The target is a MarR family transcriptional regulator.

Target sequence: MDKKALLFEMIRKRSEKSFSDGGDGFVFASMLSFDVGLNSRIVKRMLDSAVRTGLLEKVDRGIGREHKYRVTQQFTQLIH

Starting antibody Fv: VH: QVQLVQSGAEVKKPGASVKVSCKAFGYDITFAYQHWVRQAPGQGLEWVGWIIALIDMIRYAQKFQGRVTMTRDTSISTAYMELSRLRSDDTAVYYCARVVNVRIGAFDSWGQGTMVTVSS VL: DIQMTQSPSSVSASVGDRVTIACQASQYSSSPVNWYQQRPGKAPQLLIYATSNLESGVPSRFSGSGSGTDFTLTINSLQPEDFATYYCQQEDRGRFTFGGGTKLEIK

Computed backbone of the complex, before any changes:
Amino acid sequence: MDKKALLFEMIRKRSEKSFSDGGDGFVFASMLSFDVGLNSRIVKRMLDSAVRTGLLEKVDRGIGREHKYRVTQQFTQLIH
Amino acid sequence: QVQLVQSGAEVKKPGASVKVSCKAFGYDITFAYQHWVRQAPGQGLEWVGWIIALIDMIRYAQKFQGRVTMTRDTSISTAYMELSRLRSDDTAVYYCARVVNVRIGAFDSWGQGTMVTVSS
Amino acid sequence: DIQMTQSPSSVSASVGDRVTIACQASQYSSSPVNWYQQRPGKAPQLLIYATSNLESGVPSRFSGSGSGTDFTLTINSLQPEDFATYYCQQEDRGRFTFGGGTKLEIK
Repeated sequence: MDKKALLFEMIRKRSEKSFSDGGDGFVFASMLSFDVGLNSRIVKRMLDSAVRTGLLEKVDRGIGREHKYRVTQQFTQLIH
Repeated sequence: QVQLVQSGAEVKKPGASVKVSCKAFGYDITFAYQHWVRQAPGQGLEWVGWIIALIDMIRYAQKFQGRVTMTRDTSISTAYMELSRLRSDDTAVYYCARVVNVRIGAFDSWGQGTMVTVSS
Repeated sequence: DIQMTQSPSSVSASVGDRVTIACQASQYSSSPVNWYQQRPGKAPQLLIYATSNLESGVPSRFSGSGSGTDFTLTINSLQPEDFATYYCQQEDRGRFTFGGGTKLEIK
């Protein structure tokens, strides 16, 4: 199983679950690292790259705080 | 410096298939949308489709659904477009092009084009 | 799919003139419009992205504007190198559409 493909499947599922539960869709990179069994630095690098593609967006939480990411409407529409 | 370099011109008979390649330099194709756009002689630009390796996703223009196959090999930084059951009105220059951010959707880099001529 | 109607299909103008090219989408999209210049025998080049932003290296005599379904490209004080064909383009829900093009010719 491609770890990259699994990463994007997992953030999609967790974001959508969050939305359906009344949340804001954001997921911490550390949660996704656990899901896919990859180093958090590697995961953050891939997630930041996906932000540039328009598939994800992130919240800048300031210095020393872990970033969180969610799927964009564009990503959801592409899958649909 | 971003650059897209395409395979050479092709001459095909009706009913055949053609496969055009597009090698990318200066970026990782995993994190961009690799597009194909064609232009018949003297005509406008026509979008064919895109592929993105990051989420293993493809989208084809409806007109080409069932005749076009887009693939990529990220290890050699190359995208491919294959068009089957060629007919004379498929004669065109085929461009590969890059979109980075789908929210903007702009083709910010273009290959030099590959002329595909379909004649009896 | 959104259809992009571009007008005029061709225009004759002189060096120094101002030219405006219109592009109309068949239905509303929240996505911006992009513009390309194509010189004879060359690949298209990105000119304006996200409706109004100049691509790097594009002279300030070019400008873009618009919203909703109506978008324009304006070229102030035409130069000899500006005689080319211009295309508008929009993405909507993963599908990409070009306008029919506007050929700008020297008068």

All structures and binding effects described here are computed predictions, and none comes from an experiment.

## Design 1: VH N101Q

VH N101 (numbered sequentially along the chain) sits in CDR-H3 and only grazes target R52, T53 and G54. With glutamine here, the design scores below its parent, the starting Fv. The longer amide cannot be placed reliably, so contacts offer no explanation.

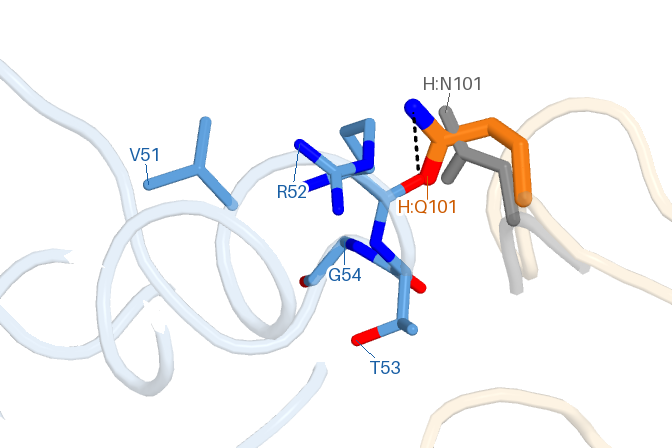
VH N101Q is shown with the old side chain in gray, the new one in orange, and target V51, R52, T53 and G54 in blue. Each close-up shows one of several predicted models, with close polar atoms joined by dashes; only those that persist from model to model count as bonds in the text.

## Design 2: VH Y33N/V102Y

Both original residues hydrogen-bond to the backbone of target T53. VH Y33 in CDR-H1 also rests against that threonine, while VH V102 in CDR-H3 touches target G54 and Q74. Predicted affinity falls sharply. Neither replacement has a dependable modelled position, and their effects cannot be separated.

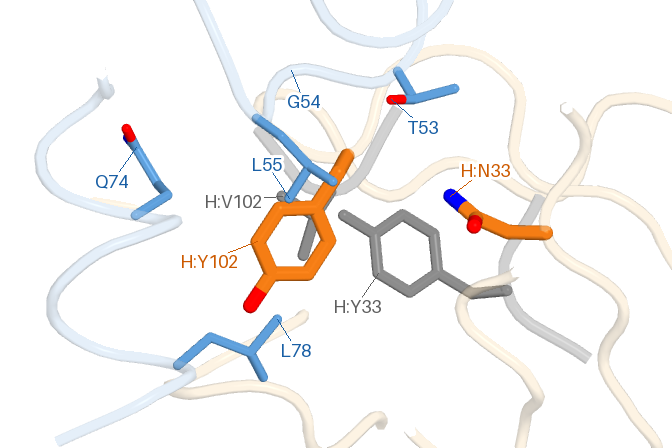
VH Y33N/V102Y appears with target T53, G54, L55, Q74 and L78.

## Design 3: VH Y33W

Tryptophan replaces the tyrosine that lies against target T53 and bonds to its backbone. The result scores below the parent. The new ring's placement is uncertain, but a bulkier group without the hydroxyl may be unable to reproduce tyrosine's fit.

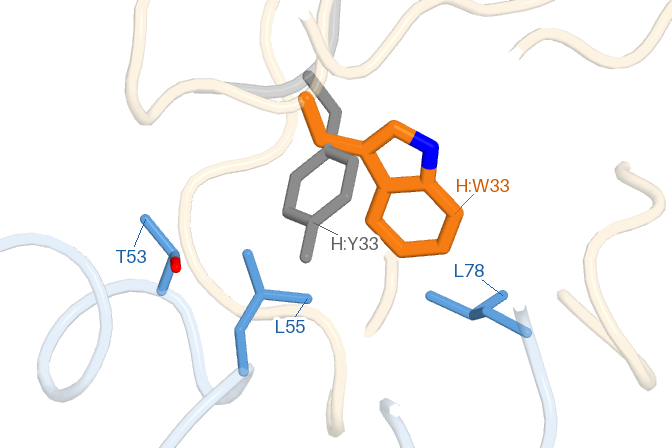
VH Y33W is drawn beside target T53, L55 and L78.

## Design 4: VH N101D

The asparagine brushing target R52, T53 and G54 becomes aspartate, similar in size but negatively charged. Predicted affinity rises, and this design becomes the parent.

VH D101 makes the same faint contacts, while VH R103 loses its salt bridge to target E57 and its hydrogen bond to target Q74. The contacts therefore do not explain the gain. Longer-range attraction to target R52, which neutral glutamine would lack, is one possibility.

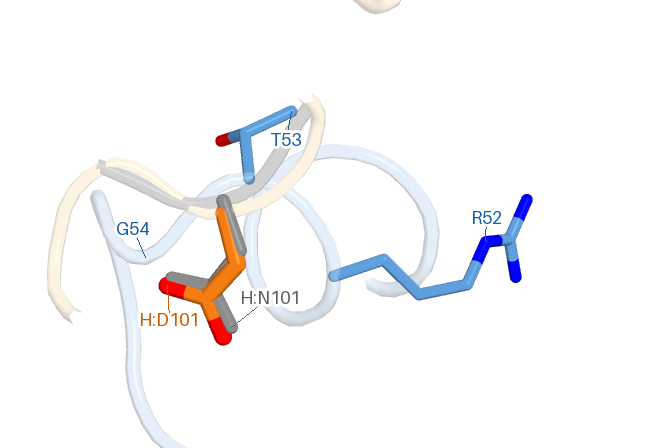
VH N101D is shown with target R52, T53 and G54.

## Design 5: VH F31D

In CDR-H1, VH F31 leans on target S49. Exchanging it for aspartate lowers predicted affinity.

VH D31 gains a hydrogen bond to target S49 and a salt bridge to target R52, and the backbones of VH T30 and L54 bond to target S49 and K4, respectively. However, VH Y33 loses its bond to target T53, and VH I55 loses contact with target L55. These losses may outweigh the new polar contacts.

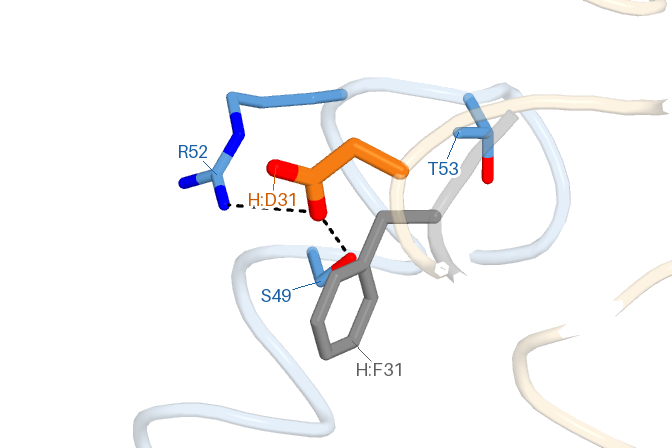
VH F31D appears beside target S49, R52 and T53.

## Design 6: VH V102Q

VH V102 touches target G54 and Q74 and shares a backbone hydrogen bond with target T53. The glutamine variant scores below the parent. It keeps the backbone bond and the target Q74 contact but leaves target G54. A flexible polar side chain may fit here less well than a branched hydrophobic one.

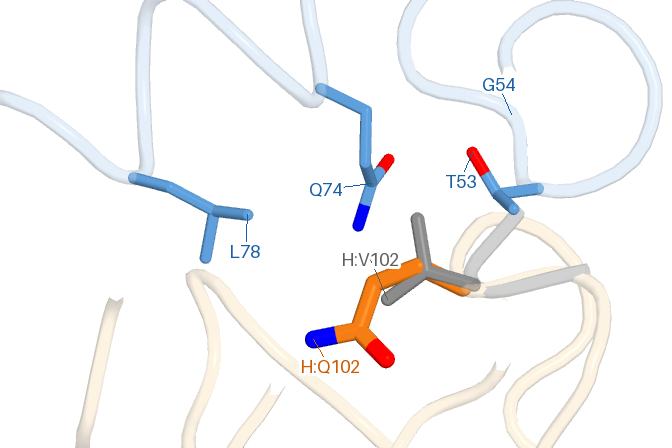
VH V102Q is drawn with target T53, G54, Q74 and L78.

## Design 7: VH V102I

The same valine, set against target T53, G54 and Q74, now grows by one carbon. This design scores above the parent, so VH V102I is carried forward with VH N101D. Isoleucine keeps the same partners and the backbone bond. It probably fills the space more fully while preserving valine's branched, nonpolar character.

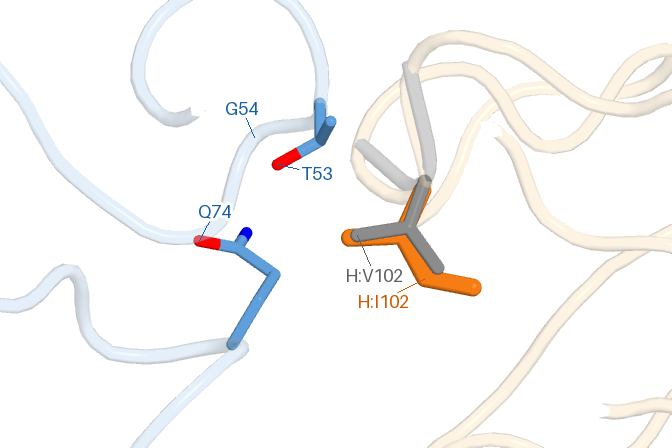
VH V102I is shown beside target T53, G54 and Q74.

## Design 8: VH Y33S

Serine retains a hydroxyl but removes the ring that VH Y33 lays against target T53. Predicted affinity drops steeply. VH S33 makes no lasting target contact, although VH I102 now reaches target L55. Serine is probably too short to supply either the packing or the bond to the target backbone.

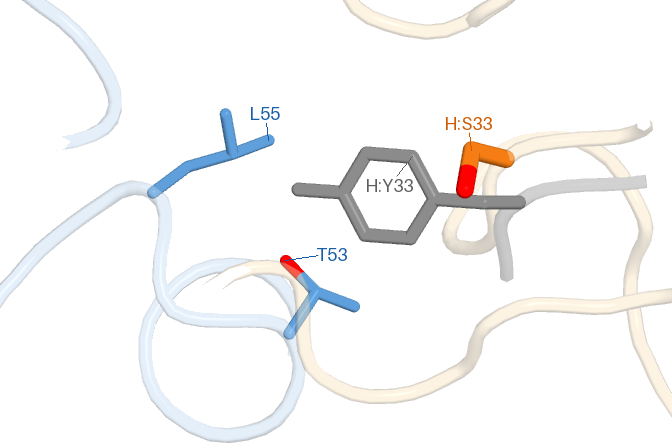
VH Y33S appears with target T53 and L55.

## Design 9: VH V100N

VH V100 in CDR-H3 makes only glancing contact with target R52 and T53. With asparagine in its place, predicted affinity falls. The contacts remain just as faint and do not explain the result, though valine may help shape the loop.

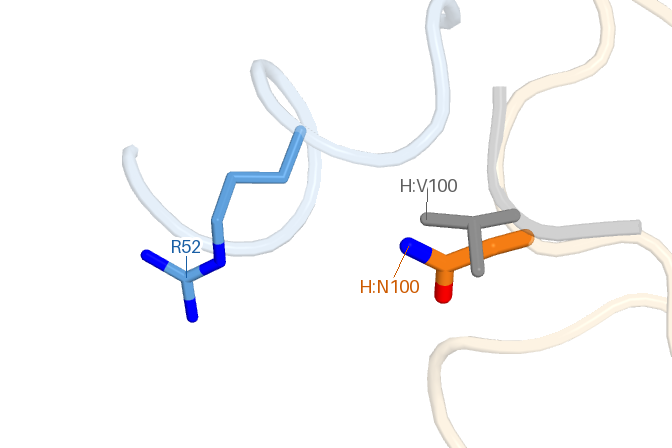
VH V100N is drawn near target R52.

## Design 10: VH F31D/VL E91Q

Aspartate again replaces the phenylalanine against target S49, this time alongside a substitution at VL E91, a CDR-L3 residue with no persistent target contact. Together they score above the parent, and both are kept.

VH D31 again bonds to target S49 and pairs with target R52, while VL Q91 hydrogen-bonds to target Q74. The backbones of VH T30 and A53 bond to target S49 and K4, respectively, and VH I52 meets target T53. VH I102 loses contact with target G54, and VH R103 loses a bond to the backbone of target V51.

Unlike in design 5, VH Y33 keeps its hydrogen bond, which may let the new contacts pay off. VL E91Q is not tested alone, and the parent now includes VH I102, so neither substitution can take sole credit.

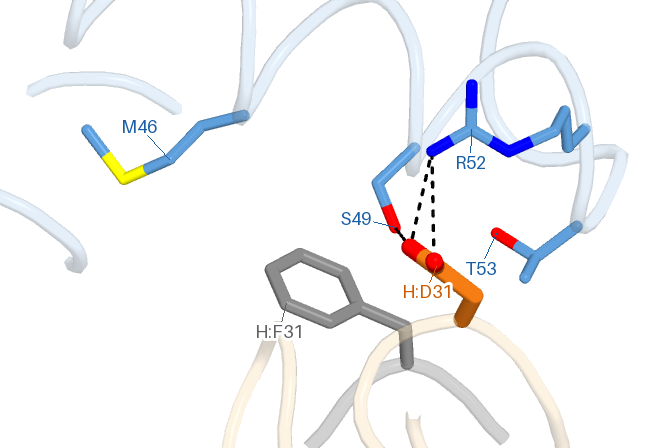
VH F31D is shown with target M46, S49, R52 and T53.

## Design 11: VH I55Y

In CDR-H2, VH I55 nestles against hydrophobic target F8 and L55. Tyrosine here scores below the parent. It keeps both partners, reaches target A50 and hydrogen-bonds to target T53. VH M57 also meets target I79, but VH T30 loses its bond to target S49. Despite the added contacts, the larger ring may disturb the surrounding fit.

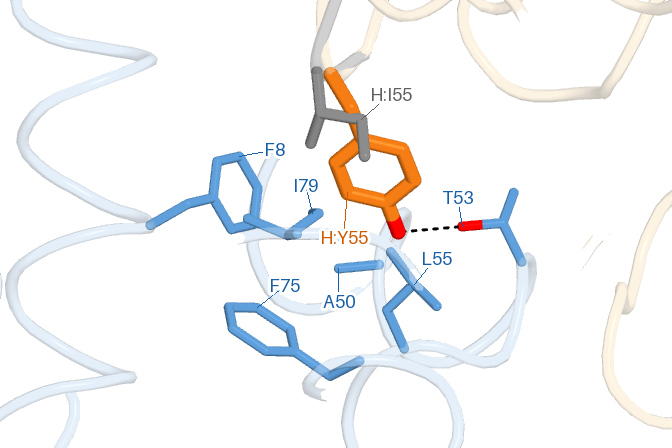
VH I55Y appears among target F8, A50, T53, L55, F75 and I79.

## Design 12: VH R59V

VH R59 in CDR-H2 hydrogen-bonds to the backbone of target L78. Shortening it to valine leaves predicted affinity about level, and the parent stays. Valine has no steady target partner, while VH I102 regains target G54. The arginine's bond appears to contribute little.

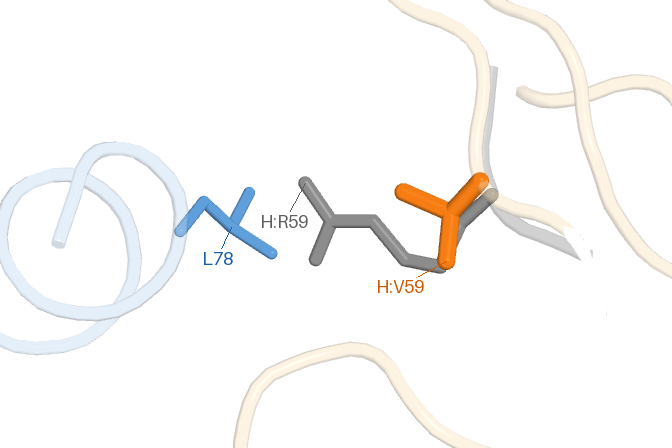
VH R59V is drawn beside target L78.

## Design 13: VH W50H/R103K

VH W50 in CDR-H2 touches target L78, and VH R103 in CDR-H3 lies along target G54, T72 and Q74. The double substitution scores far below the parent.

Histidine makes no stable target contact, and lysine retains only target Q74. The VL Q91 hydrogen bond disappears, VH I52 leaves target T53, and VH I102 trades target L78 for G54. Smaller side chains probably cover this surface less well, though either substitution could dominate.

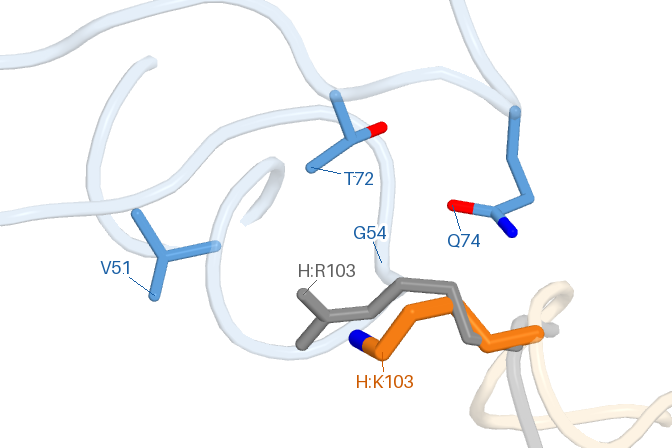
VH R103K is shown with target V51, G54, T72 and Q74.

## Design 14: VH Y33F/VL G94Q

VH Y33 gives up the hydroxyl that bonds to target T53, while VL G94 in CDR-L3, which skims target Q74 and L78, acquires a side chain. Predicted affinity falls a long way.

VH F33 touches target T53 and L55 without the hydrogen bond, and VL Q94 only brushes target L78 and H80. The salt bridge from VH D31 to target R52 is among the other losses. A need for tyrosine's hydroxyl would fit the earlier variants, but replacing a flexible glycine may also be costly.

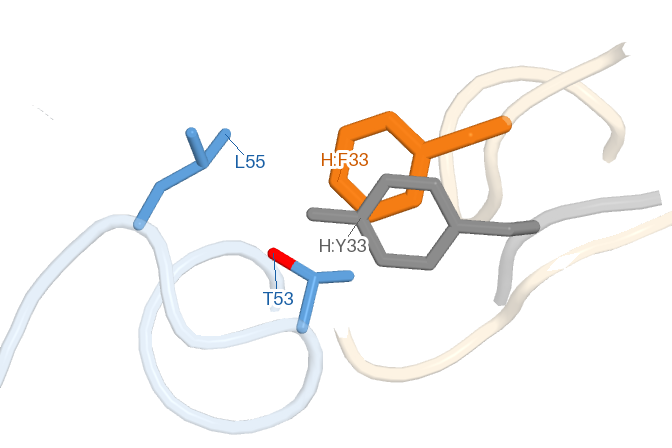
VH Y33F appears beside target T53 and L55.

## Design 15: VH I55W/R103Y

Aromatic residues replace VH I55, which contacts target F8 and L55, and VH R103, which spans target G54, T72 and Q74. This design scores far below the parent.

Tryptophan adds target A50, but neighbouring VH L54 loses target F8 and A50, and tyrosine keeps only target Q74. Crowding in CDR-H2 and reduced reach from CDR-H3 are both plausible causes.

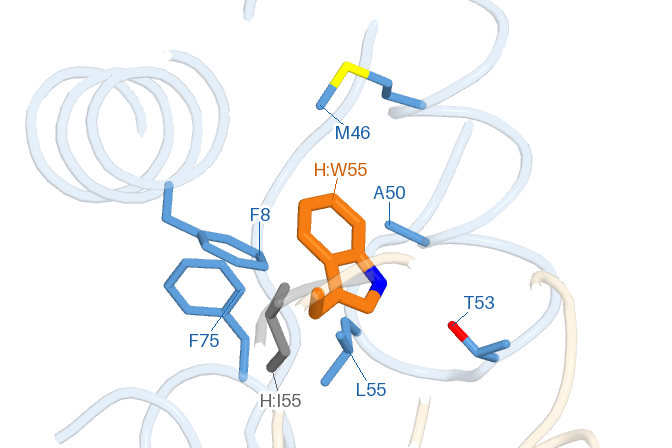
VH I55W is drawn among target F8, M46, A50, T53, L55 and F75.

## Design 16: VH R59K

Lysine preserves the charge of the arginine bonded to the backbone of target L78. Predicted affinity is essentially unchanged, and the parent is retained. Lysine keeps the bond and also rests against that leucine. Together with the valine result, this suggests a tolerant position.

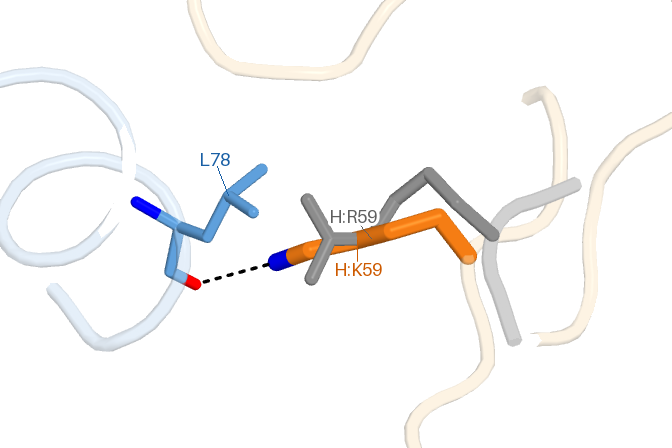
VH R59K is shown next to target L78.

## What the predictions favor

Design 10 is the best overall. It carries VH F31D/N101D/V102I and VL E91Q, scores far above the start and has a confidently predicted interface.

Final sequence: VH: QVQLVQSGAEVKKPGASVKVSCKAFGYDITDAYQHWVRQAPGQGLEWVGWIIALIDMIRYAQKFQGRVTMTRDTSISTAYMELSRLRSDDTAVYYCARVVDIRIGAFDSWGQGTMVTVSS VL: DIQMTQSPSSVSASVGDRVTIACQASQYSSSPVNWYQQRPGKAPQLLIYATSNLESGVPSRFSGSGSGTDFTLTINSLQPEDFATYYCQQQDRGRFTFGGGTKLEIK

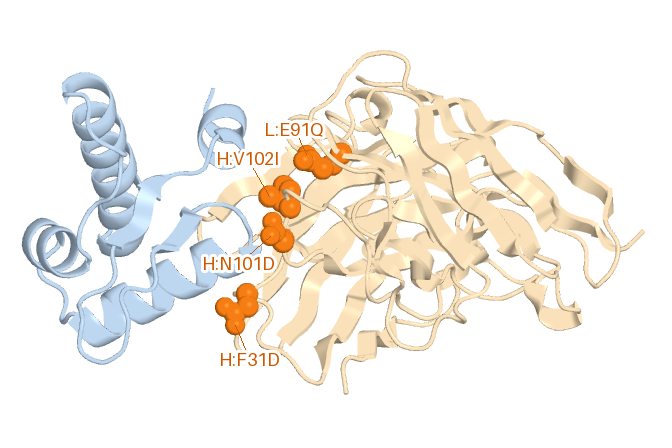
The whole final complex shows the target in pale blue and the binder in pale orange, with side chains that differ from the start as orange spheres.

The predictions favor a binder that holds the backbone of target T53 through tyrosine at VH 33 and the main chain of VH 102, where isoleucine is the best side chain tried. Near target R52, they favor aspartate at VH 101 and valine at VH 100. Aspartate at VH 31 is favored only in combination, with VH I102 present and VL Q91 bonding to target Q74.

Hydrophobic VH L54 and I55 cover the patch around target F8, VH W50 meets target L78, and the long VH R103 spans target G54, T72 and Q74. Support for keeping VH W50 and R103 comes only from paired substitutions, while VH 59 accepts arginine, lysine or valine. The predictions argue against replacing VH Y33, putting large aromatics at VH 55, or introducing polar amides at VH 100 or 102. New contacts appear most useful when the existing fit around them survives.